A glutamate, flanked by aspartates on an acidic helix, marked the binding site on the target, immunity protein 22 of a polymorphic toxin system from an unclassified Streptomyces. Beside the helix lay an aspartate-rich loop and strands bearing aromatic and aliphatic side chains.

Target sequence: MGYYPSAWLAYGVQIPDTSSDQLEDALGTLDGQRGDQADHVGYLHAGRYDDEDSYLVTQATEAEIGSSVVVAPNRATAEQYADWDHNLAAAARALGMTDPIEPSWLLIAHVA

Starting antibody Fv: VH: QITLKESGPTLVKPTQTLTLTCTFSGFSNPVSIRNASWIRQPPGKALEWLASIEYDGEKDYNPSLKSRLTVTKDTSKNQVVLTMTNMDPVDTATYYCARRRRRYFLYWGQGTLVTVSS VL: DIQMTQSPSSLSTSVGDRVTITCRASQDSSNELAWYQQKPGKAPKLLIYDATKLQSGVASRFSGSGSGTDFTFTISSLQPEDVATYFCQQYYGNSYTFGQGTKLEIK

Predicted structure:
């Protein structure tokens, strides 16, 4: 048994501890809805081994140890951010979150 | 509406490796795969779950078949790929891809029949 | 070593009759049990989830009951379009297991 460190770069927001079952159930209410792009939203459970945090994300990239990935967050347009924010807000509402969310680029250290 | 479609060979010889692709589509492109599963059904028999892959790449395999299965995804193509090694005539079945909501499969592809014979 | 046992394996009855199908699980899954309908040549369709909850768009004549390891699927009044194979599905131990199915026909 060993630990497998990695890092995620993602645009999104940390959310309360929410299981993958709860996430798939809530996000599933948005699947295929016309005009709503929340089906472009995913989620991560990441952080310390056996003490992970939950995140709603769009635009997620993982870098495993010993490798690198090319990212260009600064090339996103205002329209892309508006779409991403809209989709994340719809997903958060589906989870029953009532407060406004403030998405941002997240660099998440992860150990599996 | 999100749709899933299986593609791959319909005839495979014993001992060969089967590769199947599931393509996700919907009103918007690209569509998030979020999760996918592979399930097969031999003619006239019960469904058998094979493998699942989650948004973050976590995978689960049917323990009885784990040594023969690999599931991967390519988010740039909205595709999930299953490989199954050392095919045998008993593996003749319709292979489905599906998407779960909680612990049940709400969206299914139409299925593709794979026949394993000499 | 998870098994799902359905009863009966086949059933022939009349339009308007009440249909009852049972499913016994070898392990208690905390009611993570689903019922599916499958018509020949088609993918399965989810009818009931979490043992008792009706999936959106599914006719109200379909229902599920039971808990623990013993579950029942009921069609209150059989219709001609309900001719199909019905099966249960459990999630336990990170694995999905399906029952062998019940083939339902009209006399």
């Amino acid at each position: 048994m060993g630990y497998y460190p990695s890092a995620w770069l993602a645009y999104g927001v940390q959310i309360p501890d929410t299981s993958s079952d709860q996430l798939e159930d809530a996000l599933g209410t948005l699947d295929g809805q016309r005009g709503d792009q929340a089906d472009h939203v995913g989620y991560l459970h990441a952080g310390r081994y056996d003490d992970e945090d939950s995140y709603l994300v769009t635009q997620a990239t993982e870098a495993e140890i010993g490798s690198s990935v090319v990212v260009a967050p600064n090339r996103a347009t205002a329209e892309q951010y508006a779409d991403w924010d809209h989709n994340l807000a719809a997903a958060a509402r589906a989870l029953g979150m009532t407060d406004p969310i403030e998405p941002s680029w997240l660099l998440i250290a992860h150990v599996a | 509406q999100i749709t899933l479609k299986e593609s791959g060979p319909t005839l495979v010889k014993p001992t060969q490796t089967l590769t199947l692709t599931c393509t996700f589509s919907g009103f918007s492109n690209p569509v998030s795969i979020r999760n996918a599963s592979w399930i097969r059904q031999p003619p006239g028999k019960a469904l058998e779950w094979l493998a699942s892959i989650e948004y973050d790449g976590e995978k689960d395999y049917n323990p009885s078949l784990k040594s023969r299965l690999t599931v991967t995804k390519d988010t740039s193509k909205n595709q999930v790929v299953l490989t199954m090694t050392n095919m045998d005539p008993v593996d003749t079945a319709t292979y489905y891809c599906a998407r779960r909501r909680r612990r049940y499969f709400l969206y299914w592809g139409q299925g593709t029949l794979v026949t394993v014979s000499s | 070593d998870i098994q799902m046992t359905q009863s009966p394996s086949s059933l022939s009855t009349s339009v308007g009759d009440r249909v009852t199908i049972t499913c016994r699980a070898s392990q208690d899954s905390s009611n993570e049990l689903a019922w599916y309908q499958q018509k020949p040549g088609k993918a399965p369709k989810l009818l009931i989830y979490d043992a008792t909850k009706l999936q959106s768009g599914v006719a109200s004549r379909f229902s599920g009951s039971g808990s623990g390891t013993d579950f029942t699927f009921t069609i209150s009044s059989l219709q001609p379009e309900d001719v199909a194979t019905y099966f249960c599905q459990q999630y336990y131990g990170n694995s999905y297991t399906f029952g062998q199915g019940t083939k339902l026909e009209i006399k």

All structures and outcomes here were computed rather than measured, with each substitution assessed by scoring the interface of a predicted complex. Numbering runs sequentially along each chain.

The glutamate, target Glu24, initially paired with heavy Arg34 and hydrogen-bonded to heavy Asn35. Arginines in CDR-H3 met target Asp21, Asp25 and Asp31, CDR-H1 lay along the loop, and CDR-H2 covered the strands. The light chain offered only Glu32, near the like charge of target Asp21.

## Trial 1

Heavy S32G and R101Q together decreased predicted affinity relative to the start. Heavy Ser32 had hydrogen-bonded to the backbone of target Asp39, and heavy Arg101 had formed a salt bridge with target Asp25. The variant could not be placed reliably, so its contacts were unknown, and neither substitution could be blamed alone.

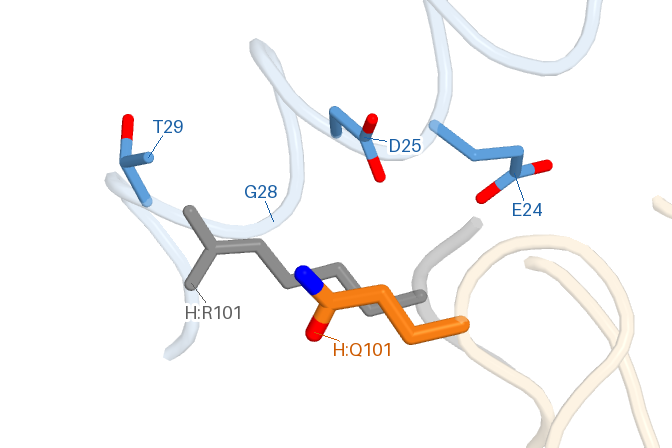
Heavy R101Q is shown near target Asp25 and Gly28, with the old side chain gray, the new one orange and target residues blue. These views use one predicted model apiece and draw its polar contacts as dashes; the text goes by what most predictions agree on, which may be fewer bonds.

## Trial 2

Heavy P30A, D56Q and R101Q came out ahead in the prediction and became the running best. Heavy Asp56 had touched only target Trp8, whereas the longer, neutral glutamine also reached Leu44 and hydrogen-bonded to the His45 backbone. Heavy Ala30 kept a backbone bond to target His40 and added packing there. Heavy Gln101 gave up the salt bridge but still rested on target Gly28. Better contact with the strands plausibly helped, although no substitution was isolated.

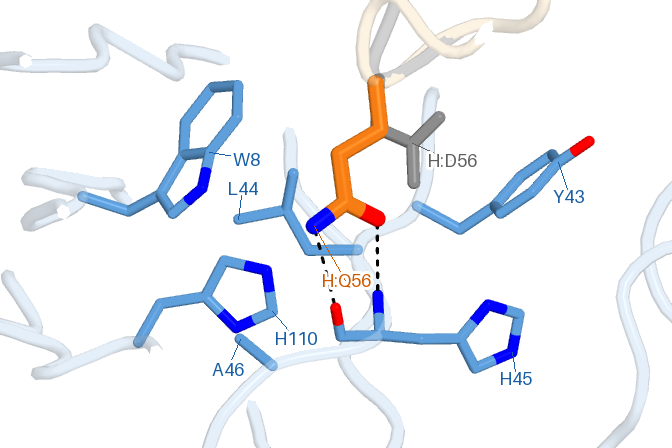
Heavy D56Q is shown with target Trp8, Leu44 and His45.

## Trial 3

Heavy Q56N with Y107N gave a far poorer predicted binder. No dependable pose emerged. Asparagine, one methylene shorter than glutamine, may have fallen short of target His45, and the tyrosine that had packed against and hydrogen-bonded to target Asp31 was also gone.

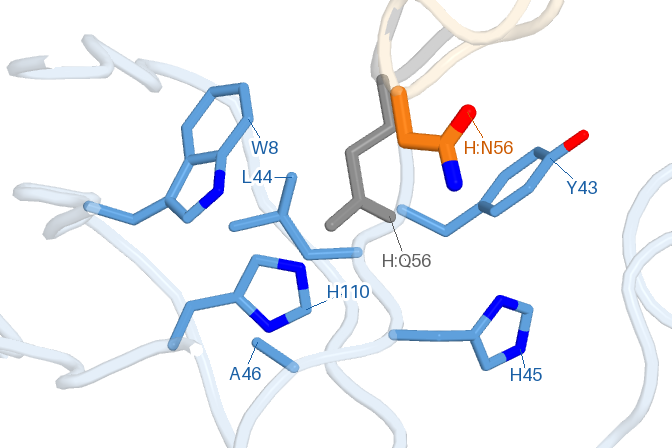
Heavy Q56N is overlaid on the earlier pose, near target Trp8, Leu44 and His45.

## Trial 4

With heavy R34P and Y55R, predicted affinity decreased sharply. Heavy Arg34 had bridged target Glu24 and Asp31, while heavy Tyr55 had covered target Gly42, Tyr43, Leu44 and Val57. The new arrangement was uncertain, but proline cannot form salt bridges, and arginine probably suited that largely nonpolar patch poorly.

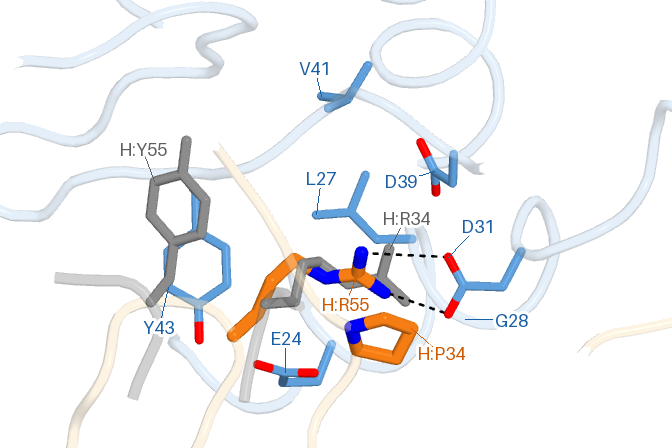
Heavy Y55R and R34P appear with target Glu24, Asp31 and Tyr43.

## Trial 5

Heavy Q56D plus Q101V was far inferior by the score. Lacking a trustworthy pose, the variant offered no contacts to inspect. Aspartate may have surrendered heavy Gln56's hold on target Leu44 and His45, but the valine, replacing a glutamine beside target Gly28, could also have mattered.

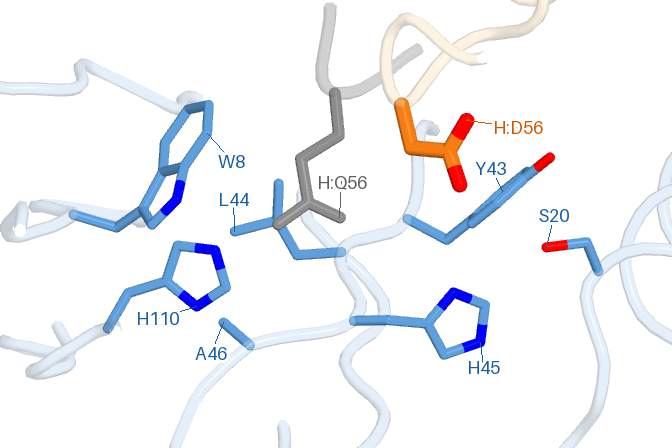
Heavy Q56D appears beside target Trp8, Leu44 and His45.

## Trial 6

Heavy S32K alone came out behind in the prediction. Serine had shared a backbone hydrogen bond with target Asp39 and leaned on His40. Lysine only grazed both, and heavy Val31 lost its packing against target Asp39. Even beside an acidic residue, positive charge apparently could not compensate for a poorer fit.

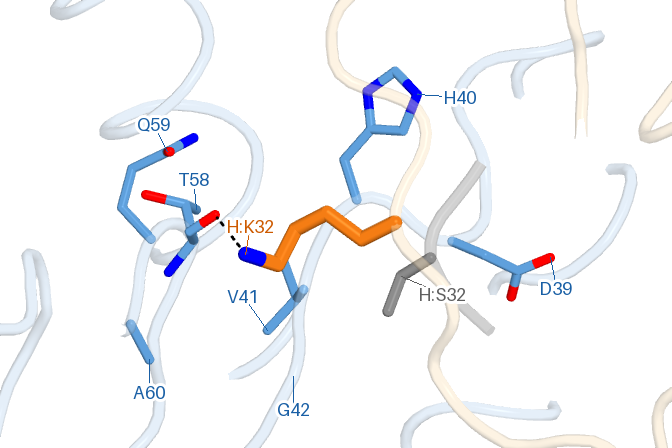
Heavy S32K is drawn with target Asp39, His40 and Val41.

## Trial 7

Heavy S32G and Y107P increased predicted affinity, and both were carried forward. Glycine scarcely touched target Asp39, and proline lost tyrosine's contact with target Asp31. The pose shifted, however: heavy Val31 made a backbone bond to target Asp39, and heavy Ile2 settled against target Gln37 and Ala38. Heavy Ala30 lost its bond to target His40, and heavy Arg34 its bonds to target Glu24 and Ala38. The benefit may have come from repositioning. Since S32G had also appeared in trial 1, its companions evidently mattered.

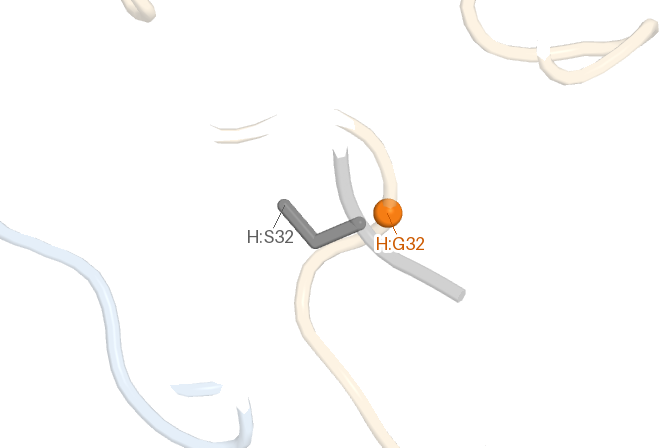
Heavy S32G is shown with the old binder superimposed on the new pose.

## Trial 8

Combining heavy V31A and Q56D produced a much poorer predicted binder. Valine had contacted target Asp39, Val41, Gly42 and Thr58; alanine retained only Val41 and lost the backbone bond. Heavy Asp56 still hydrogen-bonded to target His45 but exchanged Trp8 and Leu44 for Tyr43. Heavy Arg102 also lost its salt bridge to target Asp25. Reduced nonpolar packing at both substituted positions was a likely cost.

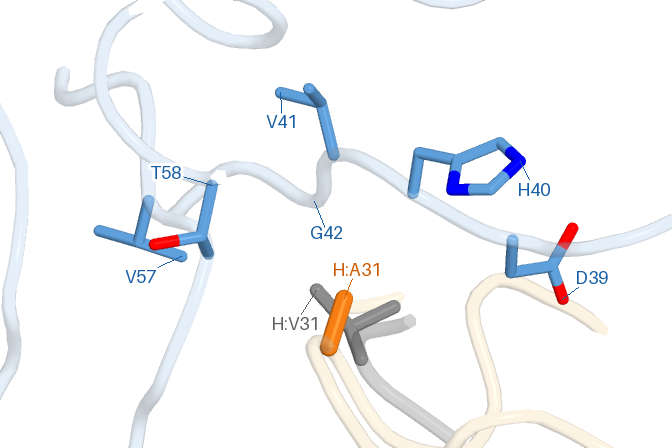
Heavy V31A is shown among target Asp39, Val41, Gly42 and Thr58.

## Trial 9

The reversion heavy Q101R was inferior to the running best by the score. Glutamine had merely brushed the target, while arginine packed against target Gly28 and formed a salt bridge with Asp31. Other contacts appeared too, although heavy Val31 left target Gly42. These changes did not readily explain the result: an added salt bridge was no guarantee of improvement.

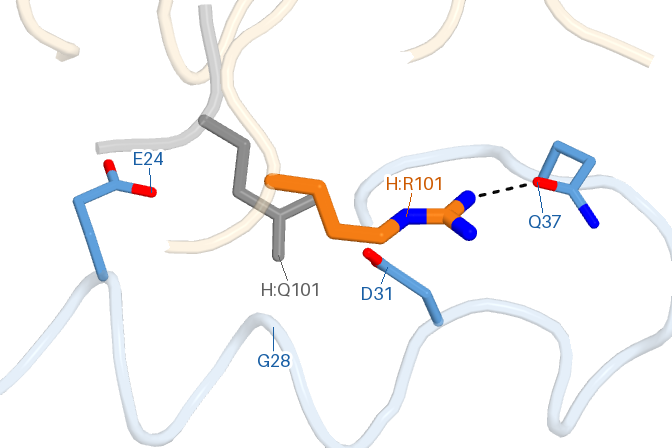
Heavy Q101R is drawn near target Glu24, Gly28 and Asp31.

## Trial 10

Heavy R100T greatly increased predicted affinity and joined the running best. Arginine had paired with target Glu24, whereas threonine made no consistent target contact. The gains lay elsewhere: heavy Gln1 hydrogen-bonded to target Gln37, heavy Ile2 made a backbone bond with target Asp36, and heavy Asn29 reached target Gln80. Removing a bulky residue from an arginine-crowded loop may have let the wider interface settle.

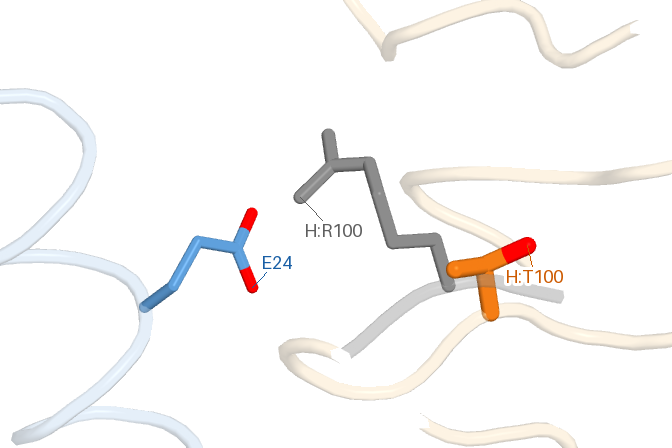
Heavy R100T is shown with target Glu24.

## Trial 11

Heavy R99M, R102L and P107A came out far behind in the prediction. Heavy Arg99 had bridged target Asp31 and Asp39, and heavy Pro107 had rested on target Gln37; neither replacement held a steady contact. Heavy Leu102 traded a salt bridge with target Asp25 for packing around Leu27. As the pose shifted, heavy Gln1 and Ile2 also left target Gln37, suggesting that lost charge pairing and a loosened loop both contributed.

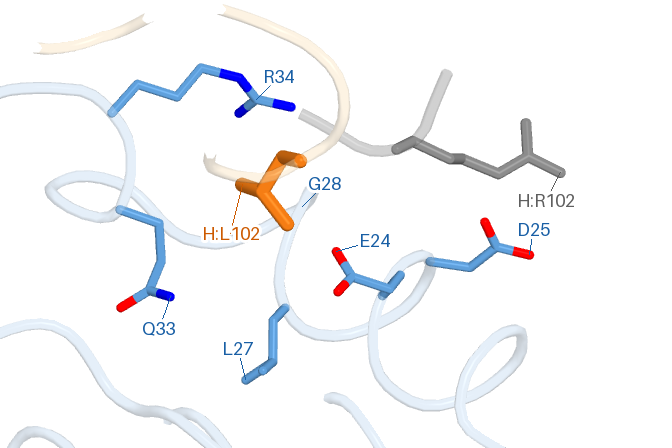
Heavy R102L appears with target Glu24, Asp25, Leu27 and Gly28.

## Trial 12

Heavy R103Y left predicted affinity essentially unchanged and was not kept. The salt bridge to target Asp21 disappeared, and tyrosine found no lasting partner. That pair probably contributed little, as often happens when water competes for charged groups.

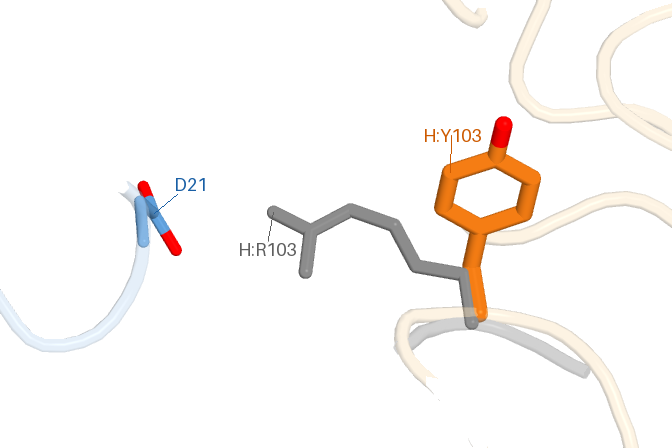
Heavy R103Y is drawn with target Asp21.

## Trial 13

Predicted affinity decreased steeply with heavy Q56D, Q101E and L106A. Heavy Gln56 had engaged the strands, Gln101 had touched target Asp31, and heavy Leu106 had lain against target Gln37. The variant's placement was unreliable, but two added negative charges facing an acidic target made repulsion a reasonable suspicion.

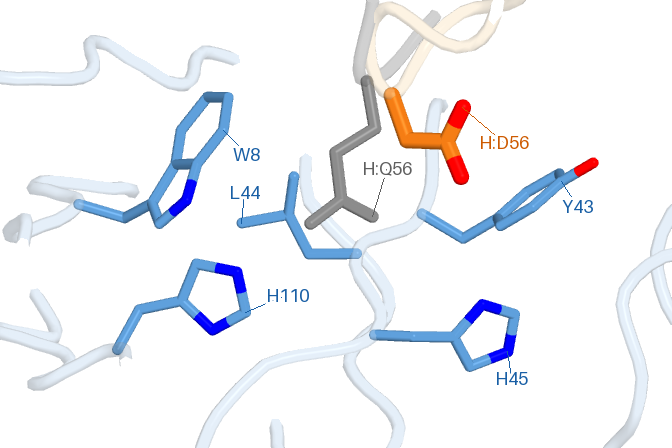
Heavy Q56D is overlaid on the earlier pose, beside target Trp8, Leu44 and His45.

## Trial 14

Heavy N29I, R34M and Q101Y made a far poorer predicted binder. Heavy Asn29 had hydrogen-bonded to target Asp83, and heavy Arg34 had paired with target Glu24 and Asp39. Their nonpolar replacements held no steady contacts, and the antibody adopted a different pose, with heavy Tyr101 against target Gln33 and Arg34. Losing the polar anchors may have released the earlier orientation.

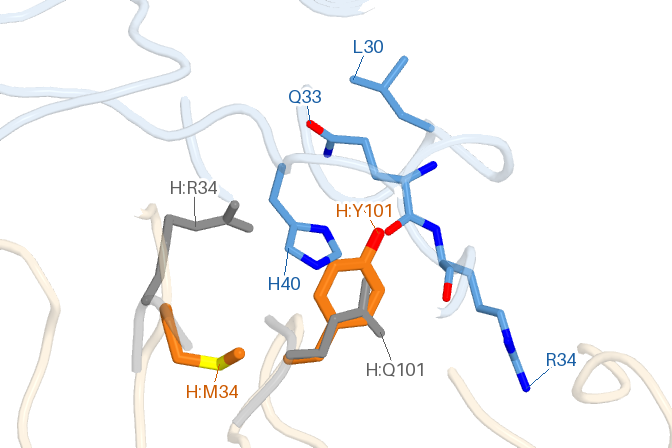
Heavy R34M and Q101Y appear near target Gln33 and Arg34, with the old binder superimposed on the new pose.

## Trial 15

Heavy G32A, Q56D and Q101H proved greatly inferior by the score. Heavy Ala32 preserved glycine's backbone bond to target Asp39, and heavy His101 added a hydrogen bond to target Asp31. Heavy Asp56 bonded to target His45 but lost Trp8, while heavy Arg102 lost target Asp25. Those losses, also seen in trial 8, may have outweighed the new bonds.

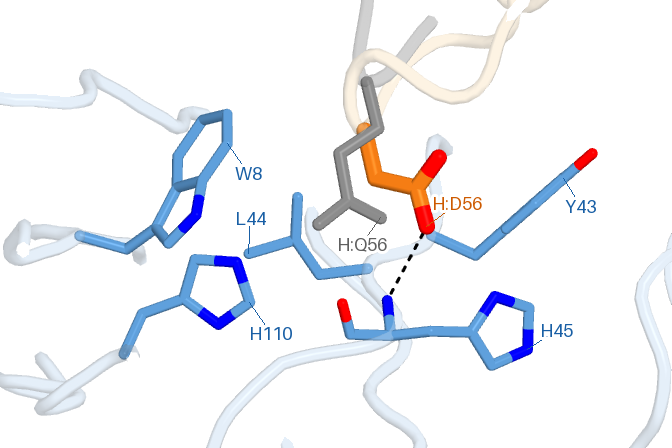
Heavy Q56D is shown among target Trp8, Tyr43, Leu44 and His45.

## The final design

The best design came from trial 10 and carried heavy P30A, S32G, D56Q, R100T, R101Q and Y107P. It was a far better predicted binder than the start, with a confidently modelled interface.

Final sequence: VH: QITLKESGPTLVKPTQTLTLTCTFSGFSNAVGIRNASWIRQPPGKALEWLASIEYQGEKDYNPSLKSRLTVTKDTSKNQVVLTMTNMDPVDTATYYCARTQRRYFLPWGQGTLVTVSS VL: DIQMTQSPSSLSTSVGDRVTITCRASQDSSNELAWYQQKPGKAPKLLIYDATKLQSGVASRFSGSGSGTDFTFTISSLQPEDVATYFCQQYYGNSYTFGQGTKLEIK

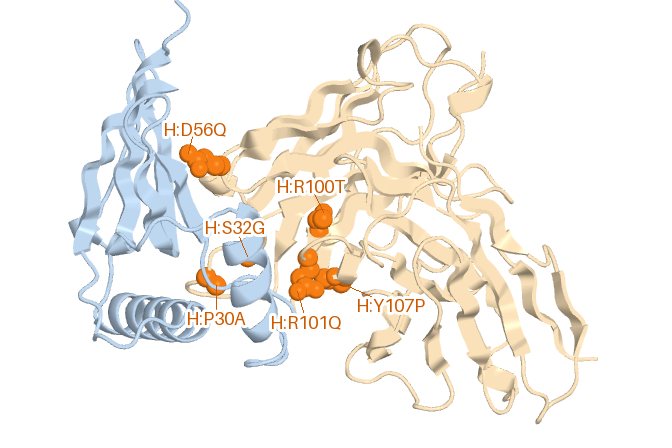
The whole final complex shows the target in pale blue, the binder in pale orange and side chains differing from the start as orange spheres.

The predictions favored a heavy-chain interface with selectively placed positive charge. Heavy Arg34, Arg99 and Arg102 met target Glu24, Asp25, Asp31 and Asp39, though none of these arginines was substituted alone. Single substitutions showed that neutral threonine and glutamine were preferred over arginine at heavy positions 100 and 101, while heavy Arg103 was replaceable.

Along the target loop from Asp36 to Val41, the models favored backbone hydrogen bonds and close packing, supplied by heavy Gln1, Ile2, Val31, a small residue at position 32, Leu106 and Pro107. On the strands they favored aromatic heavy Tyr55 and long, neutral Gln56, with polar heavy Asn29 reaching target Asp83 nearby.

They argued against lysine at heavy position 32 and, less directly, against shrinking heavy Val31 or making the anchoring arginines nonpolar. Every variant that shortened heavy Gln56 to aspartate or asparagine also fell far behind in the prediction, although always alongside other substitutions.